The target is a phage head morphogenesis domain-containing protein, or possibly one domain of it: MADEIHALGKNEIQDIDYETYFGEMDLSDEEKEDRKKLAEKFEKIFVMLFALLSGKEETEITTITKEFIIRYESIATQYCKAKKTPSYITDYARYIVNEVVDATTQNTEVEYFTSQKRAKNVAANEANAVGNYRLQTEMVKQGYKTKEWRSKEDSHVRPTHAEVDRKRINIFEPFEVGNSLMMFPKDHSLGAEVKEISNCRCSVKYYK

The starting design is a minibinder of 77 residues: MRYYVLKLPKDATEEAKKEFKKIVEELAKEGLGKINDGNKSGRAFAVDMAPENEKILEEWKKEGKIAHFAAFDAEEE

Predicted complex (target, then binder):
Amino acid sequence: MADEIHALGKNEIQDIDYETYFGEMDLSDEEKEDRKKLAEKFEKIFVMLFALLSGKEETEITTITKEFIIRYESIATQYCKAKKTPSYITDYARYIVNEVVDATTQNTEVEYFTSQKRAKNVAANEANAVGNYRLQTEMVKQGYKTKEWRSKEDSHVRPTHAEVDRKRINIFEPFEVGNSLMMFPKDHSLGAEVKEISNCRCSVKYYK
Amino acid sequence: MRYYVLKLPKDATEEAKKEFKKIVEELAKEGLGKINDGNKSGRAFAVDMAPENEKILEEWKKEGKIAHFAAFDAEEE
Repeated sequence: MADEIHALGKNEIQDIDYETYFGEMDLSDEEKEDRKKLAEKFEKIFVMLFALLSGKEETEITTITKEFIIRYESIATQYCKAKKTPSYITDYARYIVNEVVDATTQNTEVEYFTSQKRAKNVAANEANAVGNYRLQTEMVKQGYKTKEWRSKEDSHVRPTHAEVDRKRINIFEPFEVGNSLMMFPKDHSLGAEVKEISNCRCSVKYYK
Repeated sequence: MRYYVLKLPKDATEEAKKEFKKIVEELAKEGLGKINDGNKSGRAFAVDMAPENEKILEEWKKEGKIAHFAAFDAEEE
């Protein structure tokens, strides 16, 4: 999110088609479909959020933000099939919705920041973040023991992600990605640098 | 049940890593947590812990003993 101005200036922001976007990832067909549906739900709330933020005072922005943290949590909790919102989701929802709101309100003069194109980009990224969390949780419950970082293995993979590609570690250990520690791609929880998180389509393969 | 992944500060010395390991082991001895067998990195530790004991981790973060922690569900409630 913080690097969106730089990405926009470099013309690196792509129009997202969810079928293609998730279809190119190293995931099962079921996970691809699940993440597509999740992204569609996130897109709807981000379109609504961007529309509501226009021209608002700071107190109204705070109220809108709190409402959309709850909406994010609800969508993510349902996706995780959890009876109660996991604390990981609560912490992440608060973080990411505030980041999205801040970026939107600080860039009101740039049409991209309230566009459908941005809503799709944010939604796809959030579907991967929540999807990676759910997958880790499910694999631990099913007794999986090791995990392997899987990049797209194309010319667009950043060097630190190419270096960790195919490394296989214990399921309870974080991956070492550049100077960052991450339990799975897009994991913010251990203070990973934004450059290692943004627009990552890496996935994880789990082994018994 | 939950497991927590604890990350040491970036500038932790080898002595600080050893001291932290002792602190985590003491947590286990007091019945407040259990170290997962698979944690070998030295930069992070995974600990099974009941959610009501999470305040211990918050205090450690405030005191600078750990840089971050994250909670993960391990079993359905």

All structures and binding effects described here are computed, and none is measured.

The site on the target is made largely of loops, which present F172, P174, M183, F184 and L190. Its strands add N170, E176 and L181, and its helices add Y88, Y133, Q136 and V140. The binder meets this mostly hydrophobic surface with its strands. Each step makes one substitution in the reference, meaning the best design so far, and is judged against it.

The first step changes A to M at position 44, in the binder's third strand. Once it is introduced, the design becomes a far weaker binder in the prediction. A44 rests against the target's P174, whereas the methionine variant cannot be placed reliably on the target. A methyl group may be all that fits here, and alanine stays.

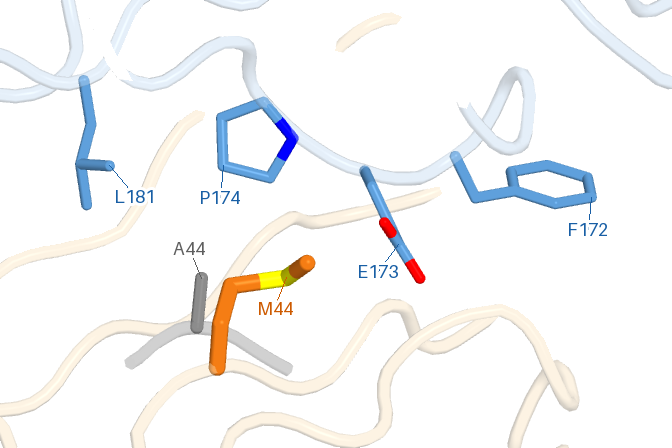
A to M at position 44 beside target F172, P174 and L181, with the old side chain gray, the new one orange and the target's residues blue. Here and below, any dashes link polar atoms that lie close in one sampled model; a bond that most other predictions lack is treated as absent in the text.

Carrying K to M at position 7, in the first strand, the binder is expected to attach less firmly. K7 lies against the target's L181 and L190 and donates a hydrogen bond to the L190 backbone. Methionine is also long but cannot make that bond. No dependable model of this complex emerges, so the cause remains open, and the substitution is dropped.

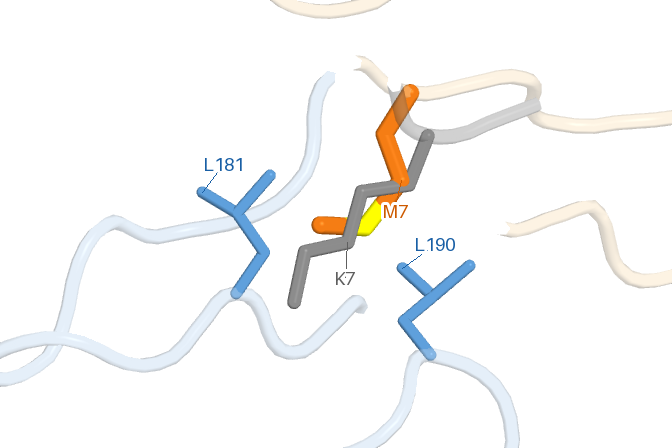
K to M at position 7, with target L181 and L190.

Substituting E to Q at position 76, in the binder's tail, is predicted to be neutral for binding. E76 has no lasting contact with the target, and glutamine only grazes the target's K81 and K141. A charge without a steady partner appears to cost little when removed. The reference is unchanged.

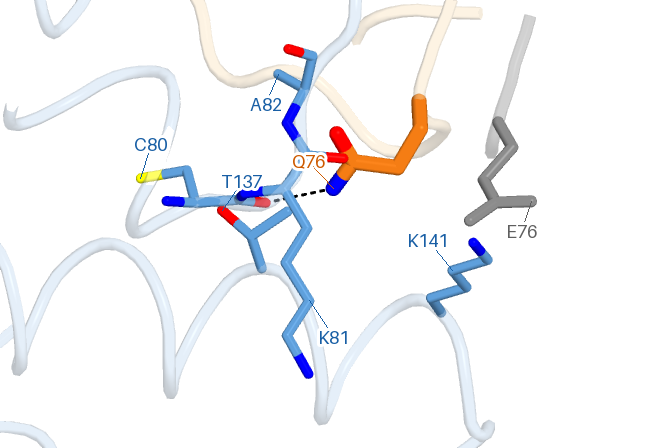
E to Q at position 76, near target K81, T137 and K141.

If the binder is given F to M at position 72, in the fourth strand, it is predicted to bind worse. The F72 ring sits among the target's Y88, Y133, M183 and F184, of which methionine reaches only Y88 and M183. A thin, flexible chain seems a poor replacement for a broad ring among aromatic neighbours, even with a new hydrogen bond from the binder's S41 backbone to target E176. F72 is retained.

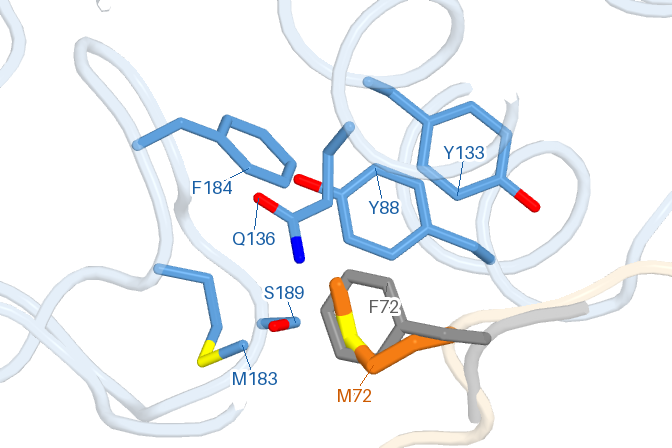
F to M at position 72, among target Y88, Y133, M183 and F184.

Carrying D to V at position 37, in the second strand, the binder is predicted to bind far better than the reference. Aspartate makes no stable contact, while valine settles against the target's N170, F172 and E173. The swap plausibly covers more of the F172 ring and removes a negative charge close to E173. Elsewhere, the binder's V5, K10 and A70 gain contacts with target P174, N179 and S189, respectively, suggesting a better fit overall. This variant becomes the reference.

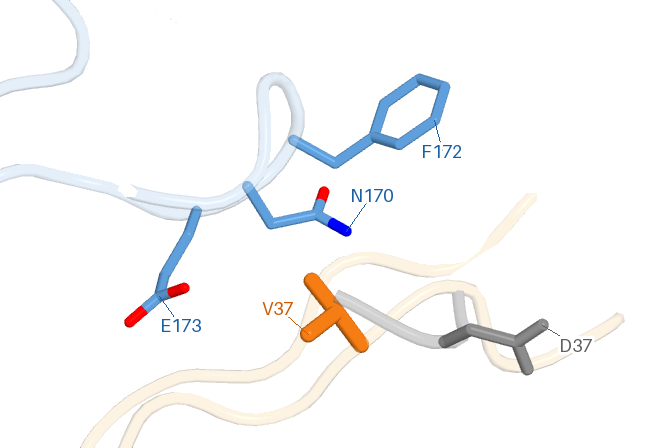
D to V at position 37, with target N170, F172 and E173 and the old binder laid onto the new pose.

Once V to T at position 37 is introduced, the modelled binding becomes neither tighter nor weaker. Threonine has valine's branched shape, with a hydroxyl in place of one methyl, and it still touches target N170, F172 and E173. A compact, uncharged side chain may therefore matter more here than a purely hydrophobic one. V37 stays.

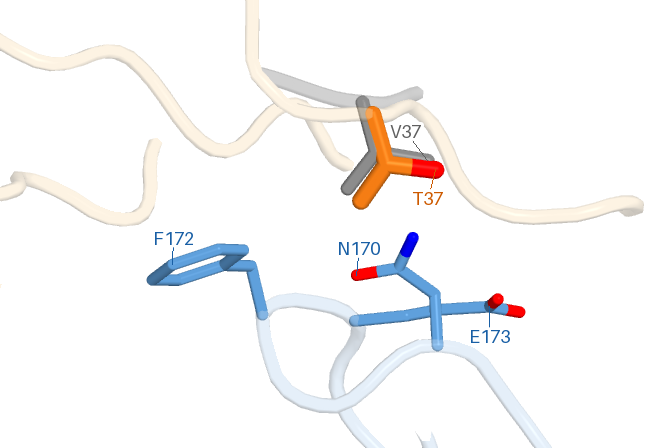
V to T at position 37, with target N170, F172 and E173.

With S to H at position 41, in a loop, the binder is expected to attach less firmly. Serine hydrogen-bonds to the target's E176, and histidine does so too while also leaning on that residue. These contacts do not explain the loss, though they show that an added contact need not help. Serine is kept.

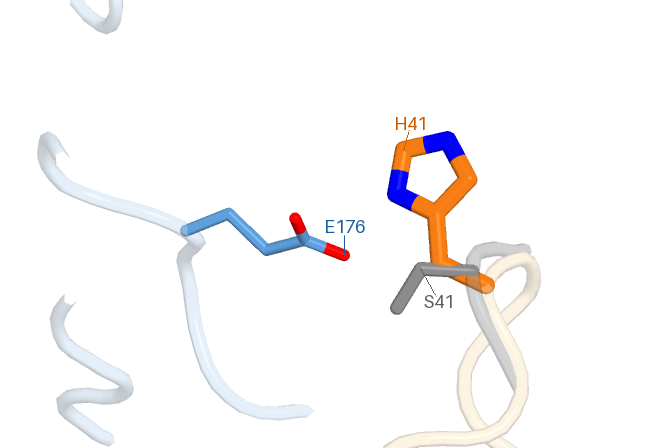
S to H at position 41, beside target E176.

The substitution of V to N at position 5, in the first strand, is computed to be very detrimental to binding. V5 nestles among the target's P174, M183 and L190. Asparagine keeps M183 and L190, loses P174 and forms a hydrogen bond to the backbone of target F172. That bond probably cannot repay the cost of taking an amide out of water and into hydrophobic surroundings. The reference keeps V5.

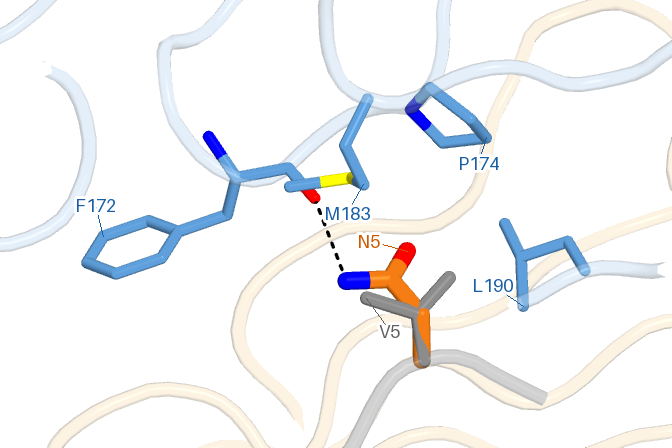
V to N at position 5, among target F172, P174, M183 and L190.

Given A to H at position 44, the binder is predicted to bind the target far worse. Alanine fits against target P174, but with histidine the binding arrangement becomes uncertain. A flexible methionine and a polar ring have now fared alike, which points to size as their shared problem. A44 remains.

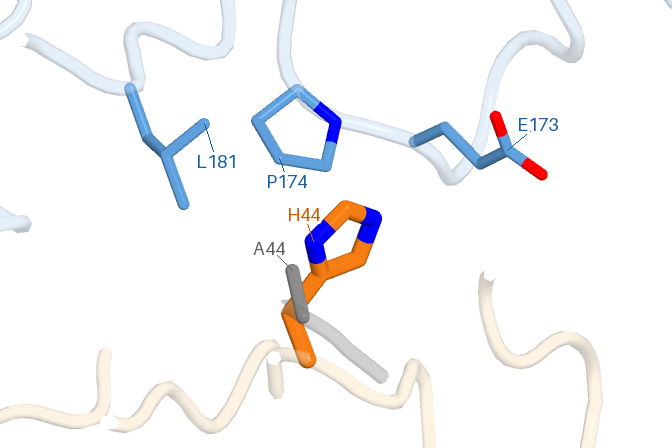
A to H at position 44, with target E173, P174 and L181.

The next step repeats F to M at position 72, this time alongside V37, and the computed binding is far worse than that of the reference. Methionine again holds target Y88 and M183 and gives up Y133 and F184. Nearby, the binder's D73 backbone gains a hydrogen bond to target Y133, its E75 touches target K84, and its E76 forms a salt bridge with target K141. These additions apparently cannot replace the ring, so F72 stays.

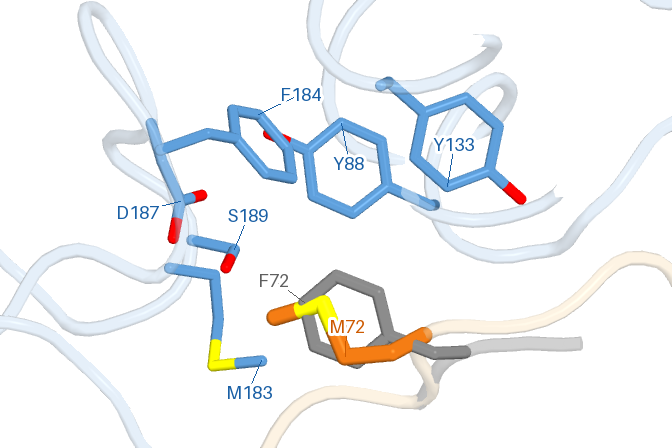
F to M at position 72, with target Y88, Y133, M183, F184 and S189.

Once N to L at position 36 is introduced, in the second strand, the design becomes a tighter binder in the prediction. Both side chains lie against the target's F172, so the partner is the same and the chemistry differs. Leucine's hydrocarbon presumably suits an aromatic ring better than a polar amide does. The binder's M1 also comes into contact with F172. L36 joins V37 in the new reference.

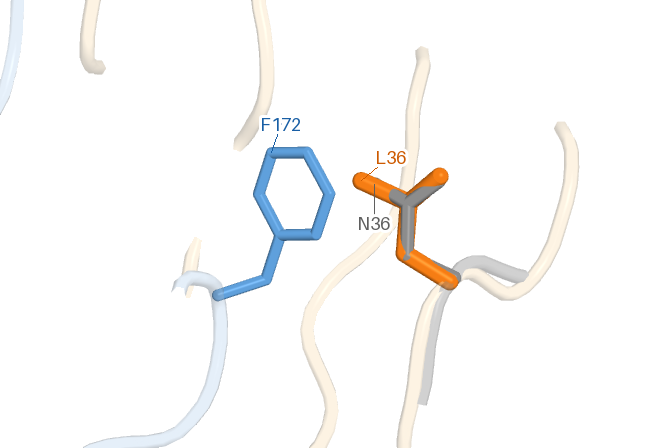
N to L at position 36, beside target F172.

Carrying F to Q at position 72, the binder is predicted to hold the target less firmly. Glutamine stays against target M183 and hydrogen-bonds to S189, but loses Y88, Y133 and F184. The binder's Y3 also parts from target V140. As with methionine, reduced contact with the aromatic cluster is the likely cause, and the substitution is set aside.

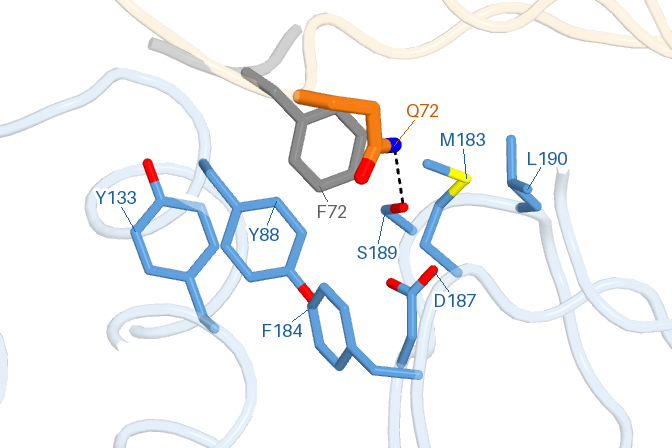
F to Q at position 72, with target Y88, Y133, M183, F184 and S189.

Relative to the reference, M to L at position 1 is expected to be neutral for binding. At the start of the first strand, either side chain touches the target's F172, and the two seem to offer equivalent hydrophobic cover. M1 is left in place.

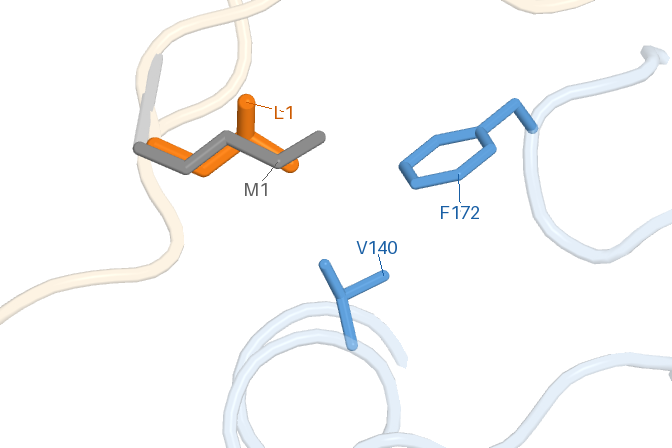
M to L at position 1, with target V140 and F172.

If the binder is given K to A at position 7, it is predicted to bind better. Alanine still touches target L190 but gives up L181 and the hydrogen bond to the L190 backbone. Meanwhile, the binder's S41 backbone gains a hydrogen bond to target E176, and its A70 leaves target S189. Lysine's bond is evidently dispensable here, so its loss alone is a weak explanation for the earlier methionine result. A short side chain may let the strand settle more easily, although methionine was tried in a different reference. A7 is carried forward with L36 and V37.

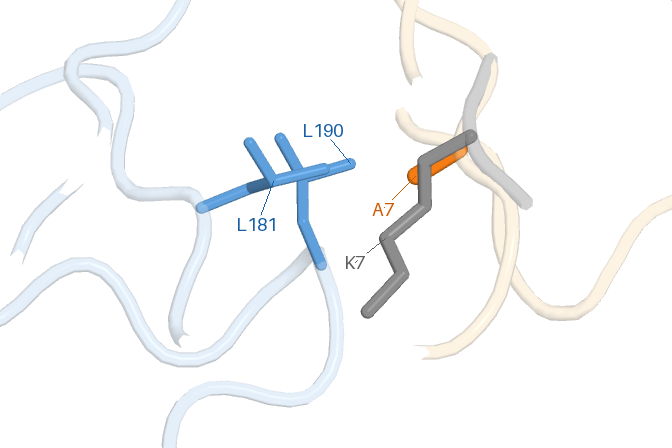
K to A at position 7, with target L181 and L190.

Carrying R to M at position 43, in the loop before the third strand, the binder is modelled to bind like the reference. Arginine hydrogen-bonds to the backbone of target N179 and lies along L181, whereas methionine merely brushes L181. The bond from the binder's S41 backbone to target E176 also disappears. These interactions seem to add little on balance, and the reference stands.

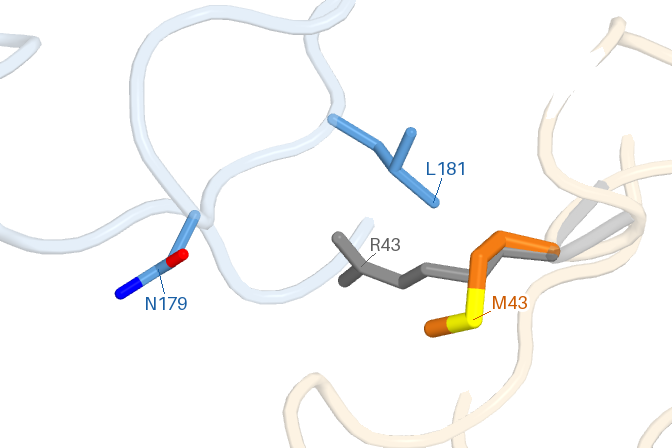
R to M at position 43, with target N179 and L181.

Once R to K at position 43 is introduced, the predicted binding is neither tighter nor weaker. Lysine preserves the positive charge but loses the bond to target N179 and only skims L181. Since charged and neutral replacements fare alike, neither the charge nor the bond appears essential. R43 stays.

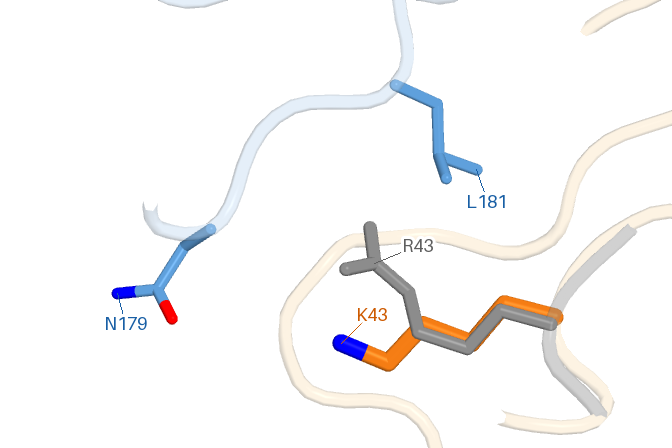
R to K at position 43, with target N179 and L181.

With V to R at position 5, the binder is expected to attach far less firmly. Arginine retains target P174, M183 and L190, adds contact with F172 and hydrogen-bonds to its backbone, while the binder's S41 backbone loses its bond to target E176. Burying a large, charged group probably costs more than the new contacts return. This agrees with the result for asparagine, and V5 is kept.

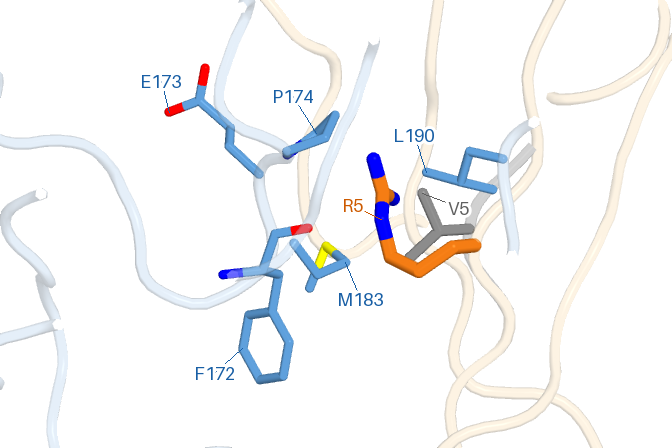
V to R at position 5, among target F172, P174, M183 and L190.

Changing E to S at position 77, the binder's C-terminal residue, is predicted to be neutral for binding. Glutamate rests against the target's K141, which serine hardly reaches. Chain ends are often mobile, which may be why this contact counts for little. The substitution is not adopted.

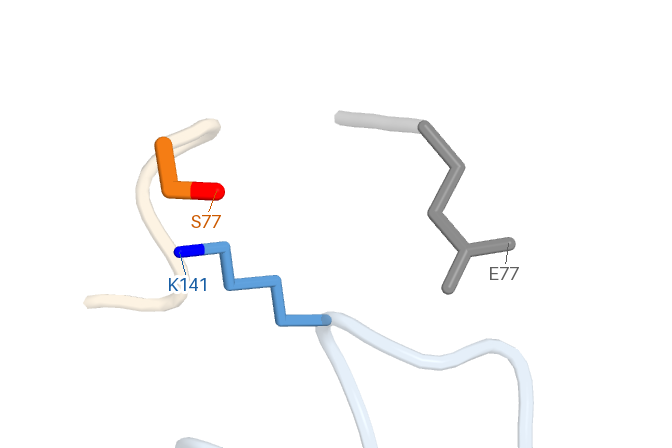
E to S at position 77, with target K141 and the old binder laid onto the new pose.

The best design overall combines D to V at position 37, N to L at position 36 and K to A at position 7. It is predicted to bind far better than the start, and its interface is modelled with confidence.

Its sequence is: MRYYVLALPKDATEEAKKEFKKIVEELAKEGLGKILVGNKSGRAFAVDMAPENEKILEEWKKEGKIAHFAAFDAEEE

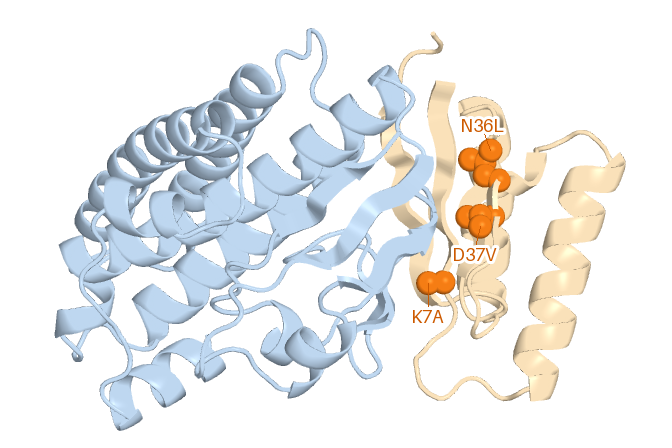
The whole final complex, with the target pale blue, the binder pale orange and the side chains that differ from the start as orange spheres.

For this target, the predictions favor hydrophobic side chains of the right size along the binder's strands. Position 72 does best with an aromatic ring spanning target Y88, Y133, M183 and F184, and position 5 with a compact nonpolar group against target P174, M183 and L190. Around target F172, the preferred residues are leucine at position 36 and a small, branched, uncharged valine or threonine at position 37. Alanine is the best of those tried at positions 7 and 44, and serine is favored over histidine at position 41, facing target E176. Positions 1, 43, 76 and 77 tolerate the substitutions tried without a predicted gain.

The predictions argue against bulk at position 44, long side chains at position 7, aspartate at position 37, polar or charged groups at position 5 and loss of the ring at position 72. At those last two positions, a new hydrogen bond is not expected to make up for a well-fitted hydrophobic side chain.